Q: The target is a sigma-70-like protein from Rhodococcus: MGRVAAQAAIAKTAQELKERSAALLDSVDPAAPFSMDVAAQTAELFVVMDEATTKVRREIVMVLAGVYTHEELAVVVGMSPWWVGKVLREAGKP

The starting binder is an antibody Fv: VH: QVQLVQSGAEVKKPGSSVKVSCKASGGKFKDLVFSWVRQAPGQGLEWMGGIIPIFNAANYAQKFQGRVTITADESSAYMELSSLRSEDTAVYYCATRNGLVDNPAFTYWGQGTLVTVSS VL: DIQMTQSPSTLSASVGDRVTITCRASQNIDDQLAWYQQKPGKAPNLLIYKADNLQTGVPSRFSGSGSGTEFTLTISSLQPDDLATYYCQQVGHTYTFGQGTKVEVK

Computed backbone of the complex, before any changes:
Amino acid sequence: MGRVAAQAAIAKTAQELKERSAALLDSVDPAAPFSMDVAAQTAELFVVMDEATTKVRREIVMVLAGVYTHEELAVVVGMSPWWVGKVLREAGKP
Amino acid sequence: QVQLVQSGAEVKKPGSSVKVSCKASGGKFKDLVFSWVRQAPGQGLEWMGGIIPIFNAANYAQKFQGRVTITADESSAYMELSSLRSEDTAVYYCATRNGLVDNPAFTYWGQGTLVTVSS
Amino acid sequence: DIQMTQSPSTLSASVGDRVTITCRASQNIDDQLAWYQQKPGKAPNLLIYKADNLQTGVPSRFSGSGSGTEFTLTISSLQPDDLATYYCQQVGHTYTFGQGTKVEVK
């Protein structure tokens, strides 16, 4: 059950990032002078990308909890063991 | 059924390195998670590190960080320990488990490899 | 880092006795605890995983209990074949073995 939900969450996140990147590309003219509106839109994309990446990391940790140790999961998702532990504690695991 | 066969005993001088191999058979290699555990004479078990081949992800006990390197190929796991000292004299075991099941305990063990470090 | 402390360090018992070995974790590890048996000159052998699940092929006289920080391995009726050293291992945060309990059969 959790593995199907995690796969779906990955796919949804990837689609959201694709759509936001395409929208930014459509709104920017690379030959035009620097624009504060484009800078603001780009900054928002970076925030969305960070949130999306974090969401997928959390889903992987949640799905693989009990299969792997916190140290193993940390290496797999590229985070600290403390961060992995925090994710699991927030989900009701000590 | 997974079977693990380790390389033979070694005698090493202080300051050198040793590389112990662990060949797995009887299962899908990519589904396995490998660990290395050592036991000094008359002492307990000490986990050194491991590797998850499908993720190419190695992790190490803090005590051995910087001296141990664990790798894998399509059929075997390897543990290399450098800067050997006399207190590294021990039996070195490889152990494995199925990385697809909710059981991280070490289900299969190799026969052990005695590494003796002496001048 | 999680420390695992076993007690007793050694124990001697007669055939037929009920034997208990305890293992304490320095932090909560839920049920992420394994027990191993190691006979002299041999590799360890998995007995119990996830605190209370008997590994296939292990005699039913072995059982495990506990959760959180306190865990127990019980041998309901000690047999001569149970001469061994027993180790607990936390498998939740990383892998840490207890120091071992040597069981001698009188």

Where do they meet?

A: The site centers on the target's loop from Gly66 to Thr69 and the following helix, which carries His70, Glu71, Glu72, Val75 and Val76. Binder residues are marked VH or VL, and unmarked residues are the target's. Numbering runs sequentially along each chain. All structures and effects on binding are computed estimates, untested by experiment.

Q: What does VL Gln32Lys do in the first trial?

A: The glutamine, in CDR-L1, only grazes Gly66. The mutation is expected to enhance affinity, so this variant becomes the reference, the best design so far, on which new mutations are made and judged. The lysine brushes Ala65 and Gly66, and VH Phe55 gains packing against Tyr68. That packing may help, since the lysine's own contacts explain little.

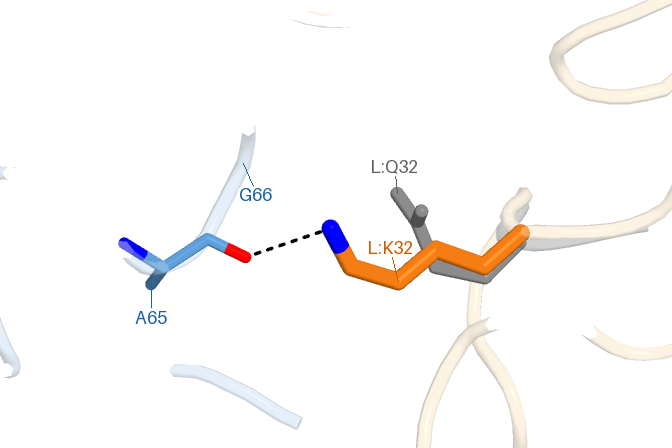
VL Gln32Lys beside Ala65 and Gly66, with the old side chain gray, the new one orange and target residues blue. Each close-up shows one of several predicted models, with close polar atoms joined by dashes; the discussion ignores those that don't recur across predictions.

Q: What about VH Ile52Tyr + VH Asn103Ala + VL Lys32Arg + VL Tyr95Phe?

A: VH Ile52 rests against Tyr68 and Glu72, while VL Tyr95 contacts Thr69 and hydrogen-bonds to Glu72. The other two lie lightly against Gly66. This variant is predicted to bind far worse, with no reliable placement on the target. Phenylalanine lacks the hydroxyl for that hydrogen bond, and tyrosine may crowd VH position 52, but neither cause is isolated.

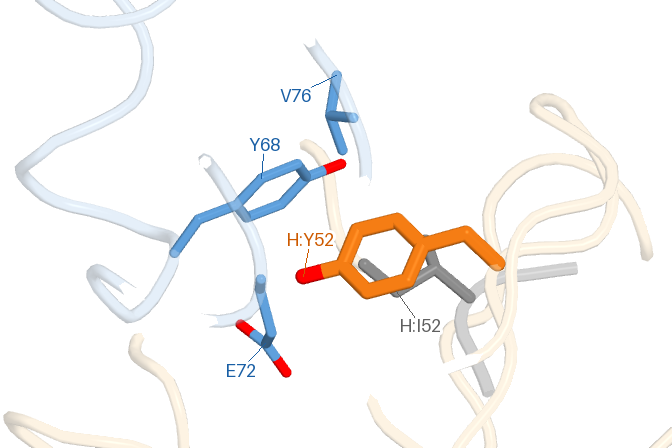
VH Ile52Tyr with target Tyr68, Glu72 and Val76.

Q: How does VH Gly99Asp + VL Gly92Gln fare?

A: Both glycines make backbone hydrogen bonds, VH Gly99 to Tyr68 and VL Gly92 to His70. The pair is expected to reduce affinity. The aspartate forms a salt bridge with Arg3 and a hydrogen bond to Tyr68, and the glutamine adds packing on His70. However, VL His93 loses its backbone bonds to His70 and Glu71, which may outweigh these gains even though VL Thr94 picks up a bond to Glu71.

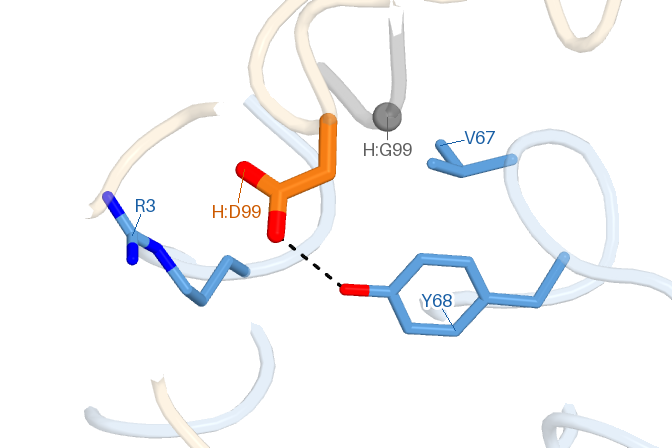
VH Gly99Asp with target Arg3, Val67 and Tyr68.

Q: And VH Ile52Trp + VH Ala58Leu + VH Arg97Val + VL Thr94Ser?

A: VH Arg97, in CDR-H3, forms a salt bridge with Glu72 and a hydrogen bond to the Val67 backbone. VH Ile52 meets Tyr68 and Glu72, VH Ala58 skims Val75, and VL Thr94 contacts Glu71. The set is predicted to be very harmful, and the binding geometry becomes uncertain. Valine cannot replace the arginine's polar bonds, and tryptophan may be too bulky for the isoleucine's place.

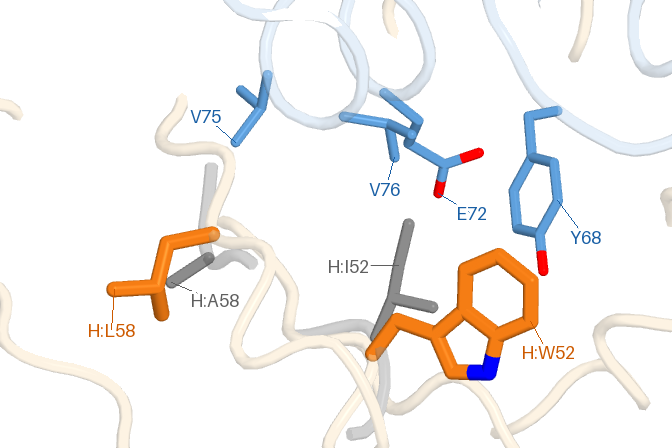
VH Ile52Trp + VH Ala58Leu overlaid on the reference pose, near target Tyr68, Glu72, Val75 and Val76.

Q: What happens with VH Arg97Ile + VL Gly92Tyr?

A: The arginine holds Glu72 and Val67, and the glycine pairs with the His70 backbone. Predicted binding is much worse, leaving no trustworthy structure to inspect. Removing the positive partner of Glu72 is a plausible cause, although this trial alone cannot separate the two mutations.

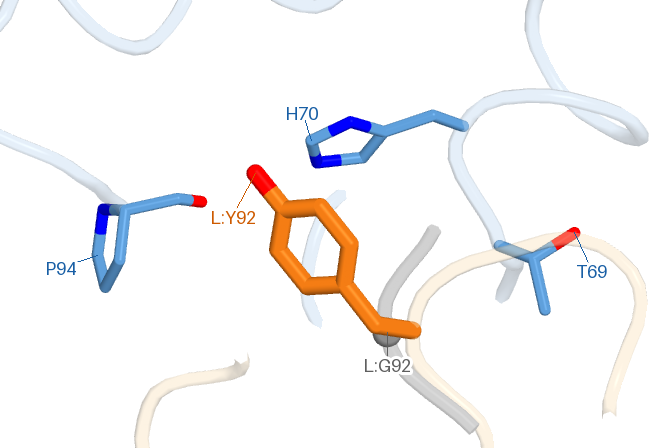
VL Gly92Tyr overlaid on the reference pose, near target Thr69, His70 and Pro94.

Q: What comes of VH Pro53Val + VL Thr94Ser?

A: The proline, in CDR-H2, has no lasting target contact, and the threonine, in CDR-L3, leans on Glu71. Together the mutations are predicted to be helpful, and both enter the reference. The serine keeps that packing and adds a hydrogen bond to Glu71, while VH Asn59 now meets Val75. The valine makes no steady contact, so any contribution from it is probably indirect, perhaps through loop shape.

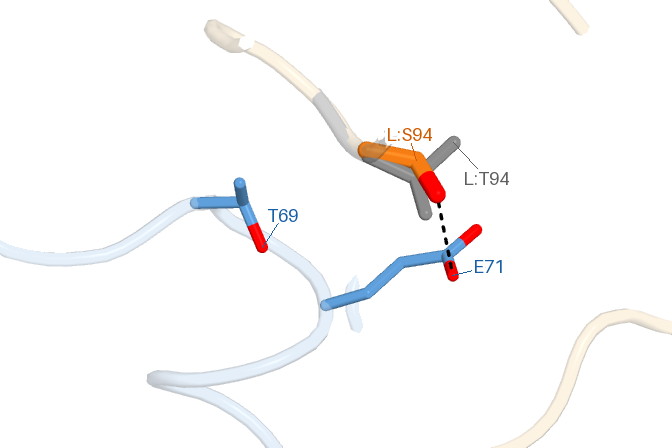
VL Thr94Ser with target Thr69 and Glu71.

Q: How about VL Asn28Ser + VL Tyr95Asp?

A: The asparagine just reaches Pro94, while the tyrosine lies against Thr69 and bonds to Glu72. This variant is predicted to bind worse. The serine has no steady contact, and the aspartate puts a negative charge beside Glu72, likely replacing attraction with repulsion. The VL Ser94 bond to Glu71 and the VH Asn59 contact with Val75 also disappear.

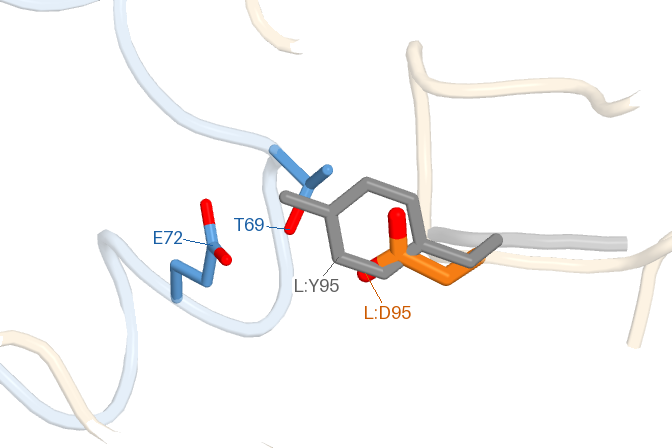
VL Tyr95Asp with target Thr69 and Glu72.

Q: What is the effect of VH Asn59Arg + VH Val101Arg?

A: The asparagine sits against Val75, and the valine grazes Val67. The pair is expected to reduce affinity sharply. VH Arg59 spreads over Glu71, Glu72 and Val75 without forming a salt bridge, VH Arg101 only brushes Gly66 and Val67, and VL Ser94 loses its bond to Glu71. These contacts do not explain so large a drop.

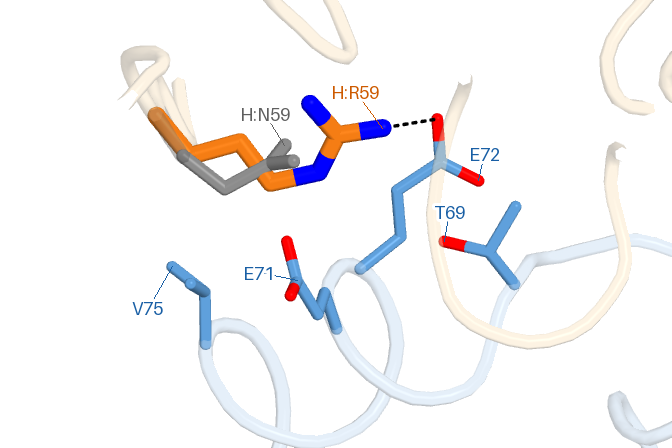
VH Asn59Arg with target Thr69, Glu71, Glu72 and Val75.

Q: And VL Asp30Tyr + VL Tyr95His?

A: The aspartate contacts Pro94, and VL Tyr95 engages Thr69 and Glu72. The combination is predicted to be harmful. VL Tyr30 still meets Pro94, and VL Lys32 gains a bond to the Ala65 backbone, but the histidine retains only Thr69. Losing hold of Glu72 is the likely cost, and the VL Ser94 bond to Glu71 goes too.

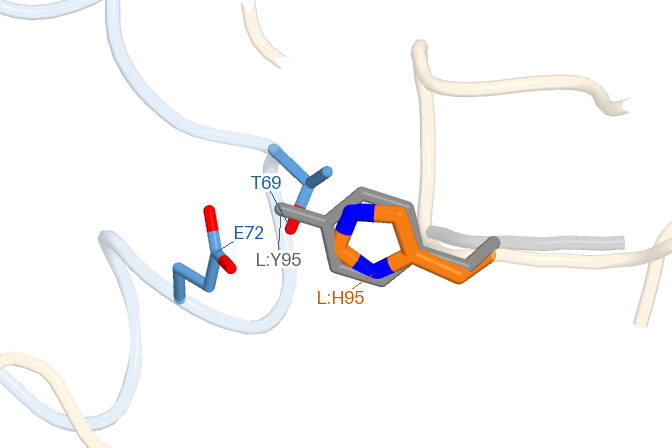
VL Tyr95His with target Thr69 and Glu72.

Q: What does VH Ile52His + VH Ala57Leu do?

A: Both sit in CDR-H2, the isoleucine against Tyr68 and Glu72 and the alanine against Val75. The variant is predicted to bind far worse, and no dependable arrangement emerges. A polar ring may fit poorly where the aliphatic isoleucine lies, though the leucine could also contribute.

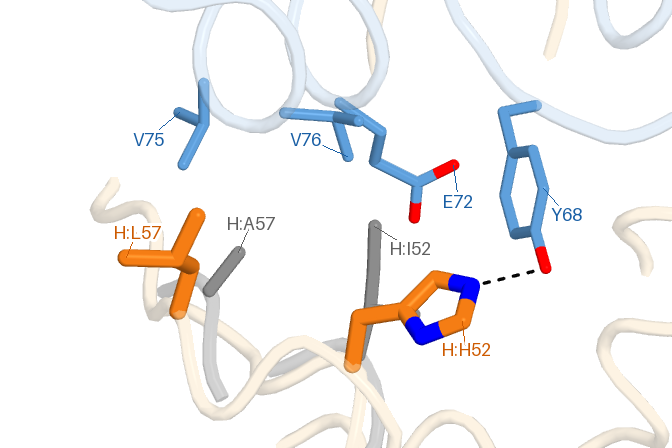
VH Ile52His + VH Ala57Leu with target Tyr68, Glu72, Val75 and Val76.

Q: How does VH Asn59Leu + VH Arg97Ser + VH Val101Lys + VH Pro104Gly turn out?

A: The asparagine contacts Val75, the arginine bonds to Val67 and Glu72, and the valine and proline skim the target loop. A large loss of affinity is expected, with the complex too uncertain to show new contacts. Serine cannot supply the arginine's salt bridge, and exchanging proline for glycine may also loosen CDR-H3.

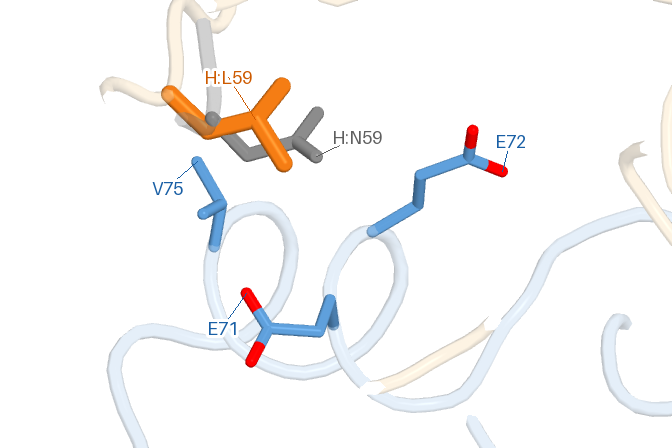
VH Asn59Leu with target Glu71, Glu72 and Val75.

Q: What about VH Gly99Val + VL Lys32Tyr + VL Gly92Leu + VL His93Asn?

A: The glycines bond through their backbones to Tyr68 and His70 respectively, the lysine brushes Ala65 and Gly66, and the histidine pairs with the backbone of His70 and Glu71. The set is predicted to be harmless but no better, so the reference stays. The valine packs against Tyr68, the tyrosine against Gly66 and Pro94, and the leucine against His70 and Pro94. These gains may be offset by lost hydrogen bonds, from VH position 99 to Tyr68 and VL position 93 to His70, and by lost packing between VH Asp102 and Gly66.

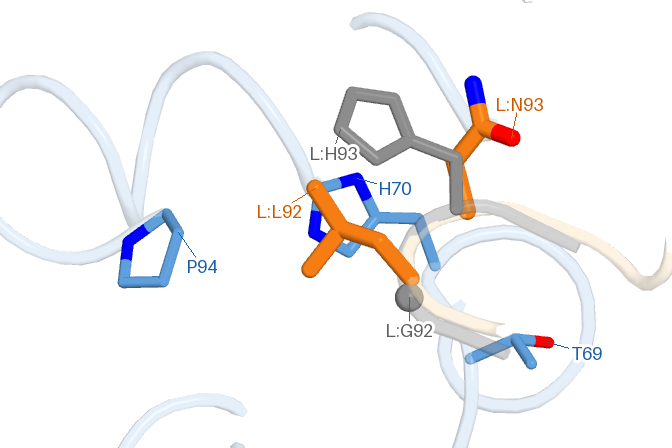
VL His93Asn + VL Gly92Leu with target Thr69, His70 and Pro94.

Q: And VH Val101Ile + VH Pro104Gln + VL Asp30Glu + VL Tyr95Leu?

A: The VH pair lightly touch the target loop, the aspartate meets Pro94, and the tyrosine engages Thr69 and Glu72. These mutations are expected to reduce affinity. The isoleucine and glutamate change little, while the glutamine packs on the loop and bonds to the Tyr68 backbone, and VL Lys32 bonds to that of Ala65. Yet the leucine loses Glu72, and VL Ser94 its bond to Glu71, again suggesting that the tyrosine is hard to replace.

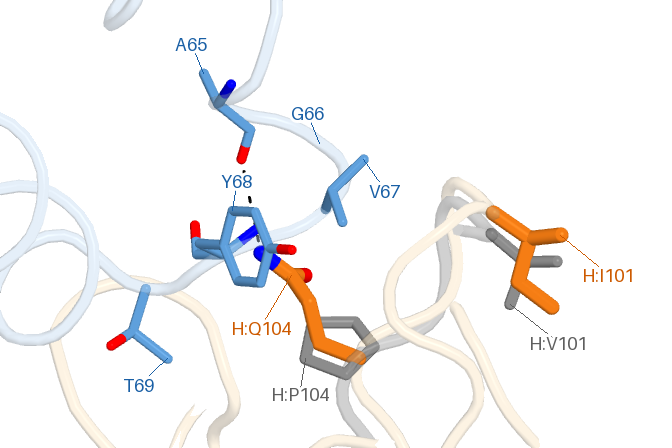
VH Pro104Gln + VH Val101Ile with target residues Ala65 through Thr69.

Q: What happens with VL Lys32Glu + VL Gly92Tyr?

A: The lysine grazes Ala65 and Gly66, and the glycine bonds to the His70 backbone. Predicted affinity is about the same, and neither mutation is kept. The tyrosine preserves that bond, packs against His70 and Pro94, and bonds to the Pro94 backbone. The glutamate skims Gly66, to which VL Lys50 now bonds. Lost packing by VH Asn59 and VL His93 may cancel the gains. Since VL Tyr92 is tolerated here, VH Arg97Ile looks the likelier cause of their earlier joint result.

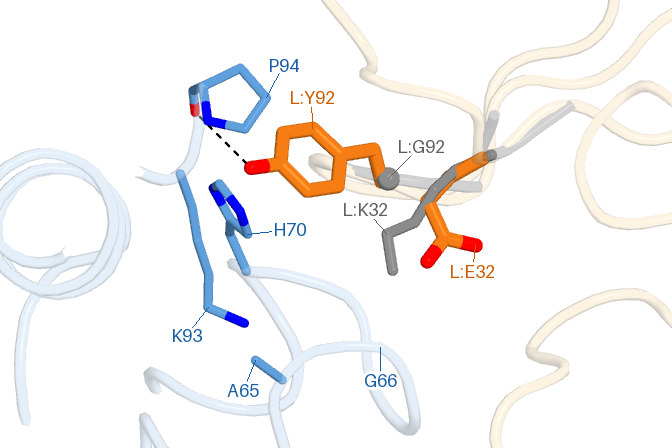
VL Gly92Tyr + VL Lys32Glu with target Ala65, Gly66, His70 and Pro94.

Q: How does VH Ala58Thr + VL Gly92His fare?

A: The alanine just reaches Val75, and the glycine has its backbone bond to His70. This variant is predicted to bind better and becomes the reference. The histidine keeps the bond, lies against His70 and adds a hydrogen bond to the Pro94 backbone, although VH Asn59 and VL His93 lose packing. The threonine still only skims Val75. The histidine's contacts may help, but tyrosine makes similar ones without a net gain, so the credit is uncertain.

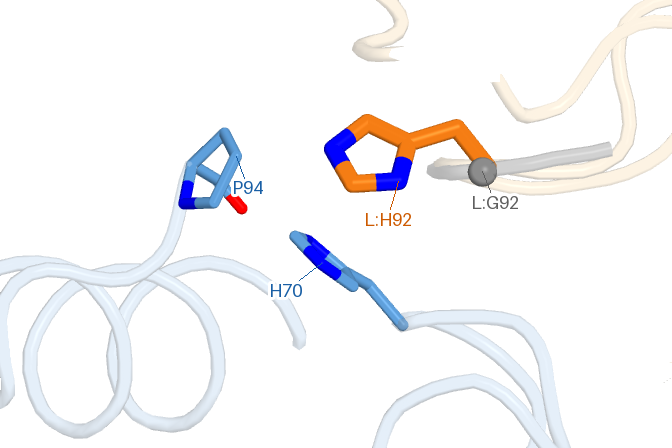
VL Gly92His with target His70 and Pro94.

Q: What comes of VH Ala57Gly + VH Arg97Leu + VH Asn103Ser + VL Asp30Ile?

A: The alanine and asparagine lightly touch Val75 and Gly66 respectively, the aspartate meets Pro94, and the arginine bonds to Val67 and Glu72. The set is predicted to be very harmful, with no convincing bound position. Every variant lacking VH Arg97 behaves this way, which points to its charge and hydrogen bonding, though it is never changed alone.

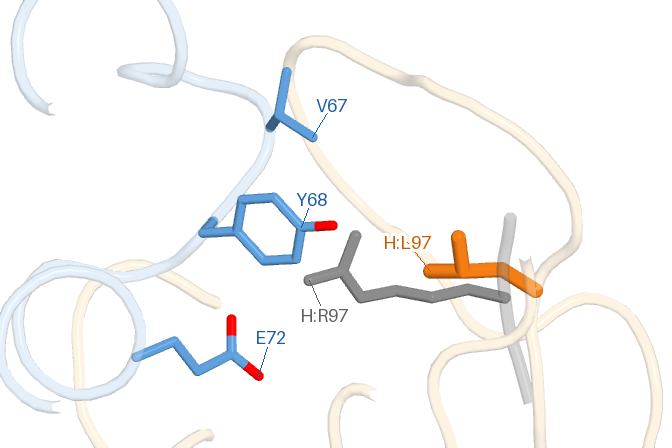
VH Arg97Leu overlaid on the reference pose, near target Val67, Tyr68 and Glu72.

Q: What about VH Lys28Thr + VH Ala57Lys + VH Asp102Pro + VL His93Tyr?

A: VH Lys28 has no steady contact, the alanine grazes Val75, the aspartate rests on Gly66, and the histidine pairs with the backbone of His70 and Glu71. The combination is expected to enhance affinity, and all of it joins the reference. VH Lys57 packs against Val75, and VL Tyr93 keeps the backbone pairing while packing against His70. The threonine makes no steady contact, and the proline brushes Gly66 and Val67. The added packing plausibly helps, even as VL Ser94 loses its hydrogen bond to Glu71.

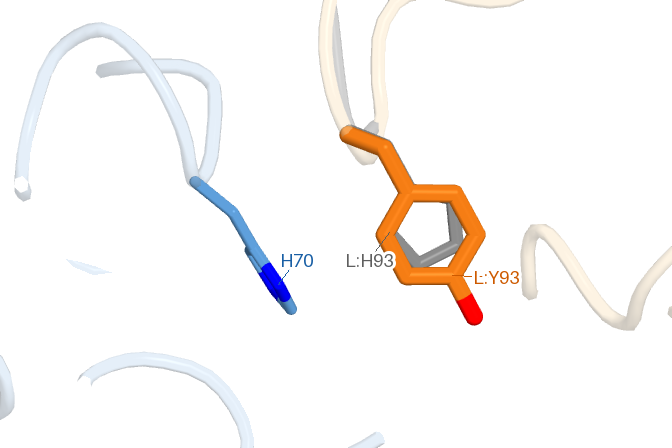
VL His93Tyr with target His70.

Q: And VH Val33Trp + VH Lys57Ile + VH Pro104Ile + VL Tyr93Glu?

A: The valine, in CDR-H1, contacts Tyr68, the lysine meets Val75, the proline skims Gly66 and Val67, and the tyrosine lies along His70 and Glu71. This variant is predicted to bind much worse, and its placement is unreliable. Tryptophan may crowd Tyr68, and glutamate may be repelled by Glu71, but the effects cannot be separated.

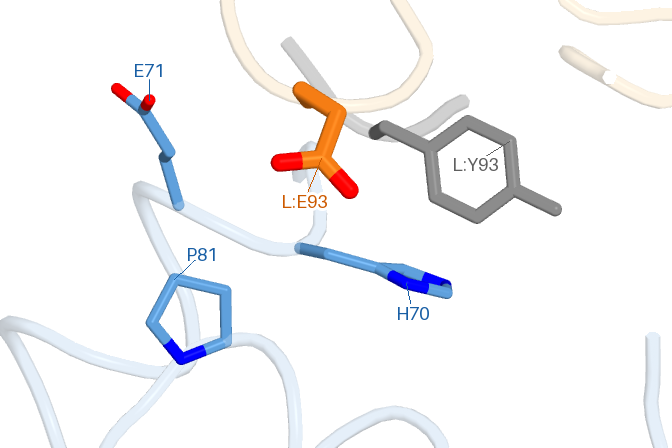
VL Tyr93Glu with target His70, Glu71 and Pro81.

Q: Which design is best overall?

A: It carries VH Lys28Thr + VH Pro53Val + VH Ala57Lys + VH Ala58Thr + VH Asp102Pro + VL Gln32Lys + VL Gly92His + VL His93Tyr + VL Thr94Ser. It is predicted to bind far better than the start, with moderate confidence in the modeled interface.

Its sequence is: VH: QVQLVQSGAEVKKPGSSVKVSCKASGGTFKDLVFSWVRQAPGQGLEWMGGIIVIFNKTNYAQKFQGRVTITADESSAYMELSSLRSEDTAVYYCATRNGLVPNPAFTYWGQGTLVTVSS VL: DIQMTQSPSTLSASVGDRVTITCRASQNIDDKLAWYQQKPGKAPNLLIYKADNLQTGVPSRFSGSGSGTEFTLTISSLQPDDLATYYCQQVHYSYTFGQGTKVEVK

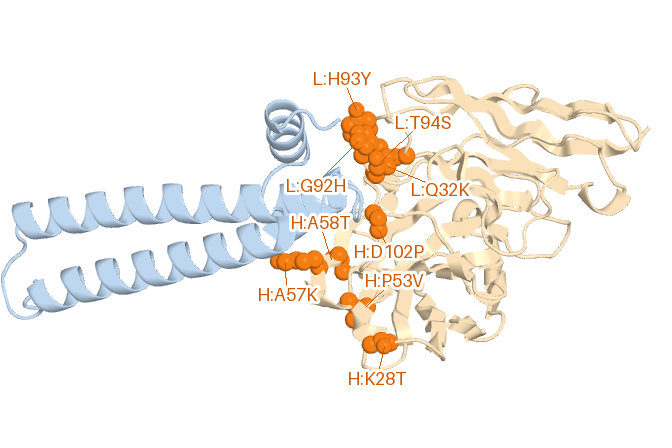
The whole final complex, with the target pale blue, the binder pale orange and side chains that differ from the start as orange spheres.

Q: What does this target want from a binder?

A: The predictions favor keeping both polar partners of Glu72: VH Arg97 for its salt bridge and VL Tyr95 for its ring and hydroxyl. Around Tyr68 they favor hydrophobic packing from VH Val33, VH Ile52 and VH Phe55, with a backbone bond from VH Gly99. In CDR-L3 they favor backbone pairing with His70 and Glu71, supported by rings at VL positions 92 and 93 and a small polar residue at VL position 94. At the edges, VH Lys57 covers Val75 and VL Asp30 meets Pro94.

They disfavor aromatic replacements at VH positions 33 and 52, acidic residues at VL positions 93 and 95 near the target's glutamates, and arginines introduced together at VH positions 59 and 101. Since nearly all mutations come in groups, these preferences are inferences, but added contacts generally fare best in the predictions when the central bonds stay intact.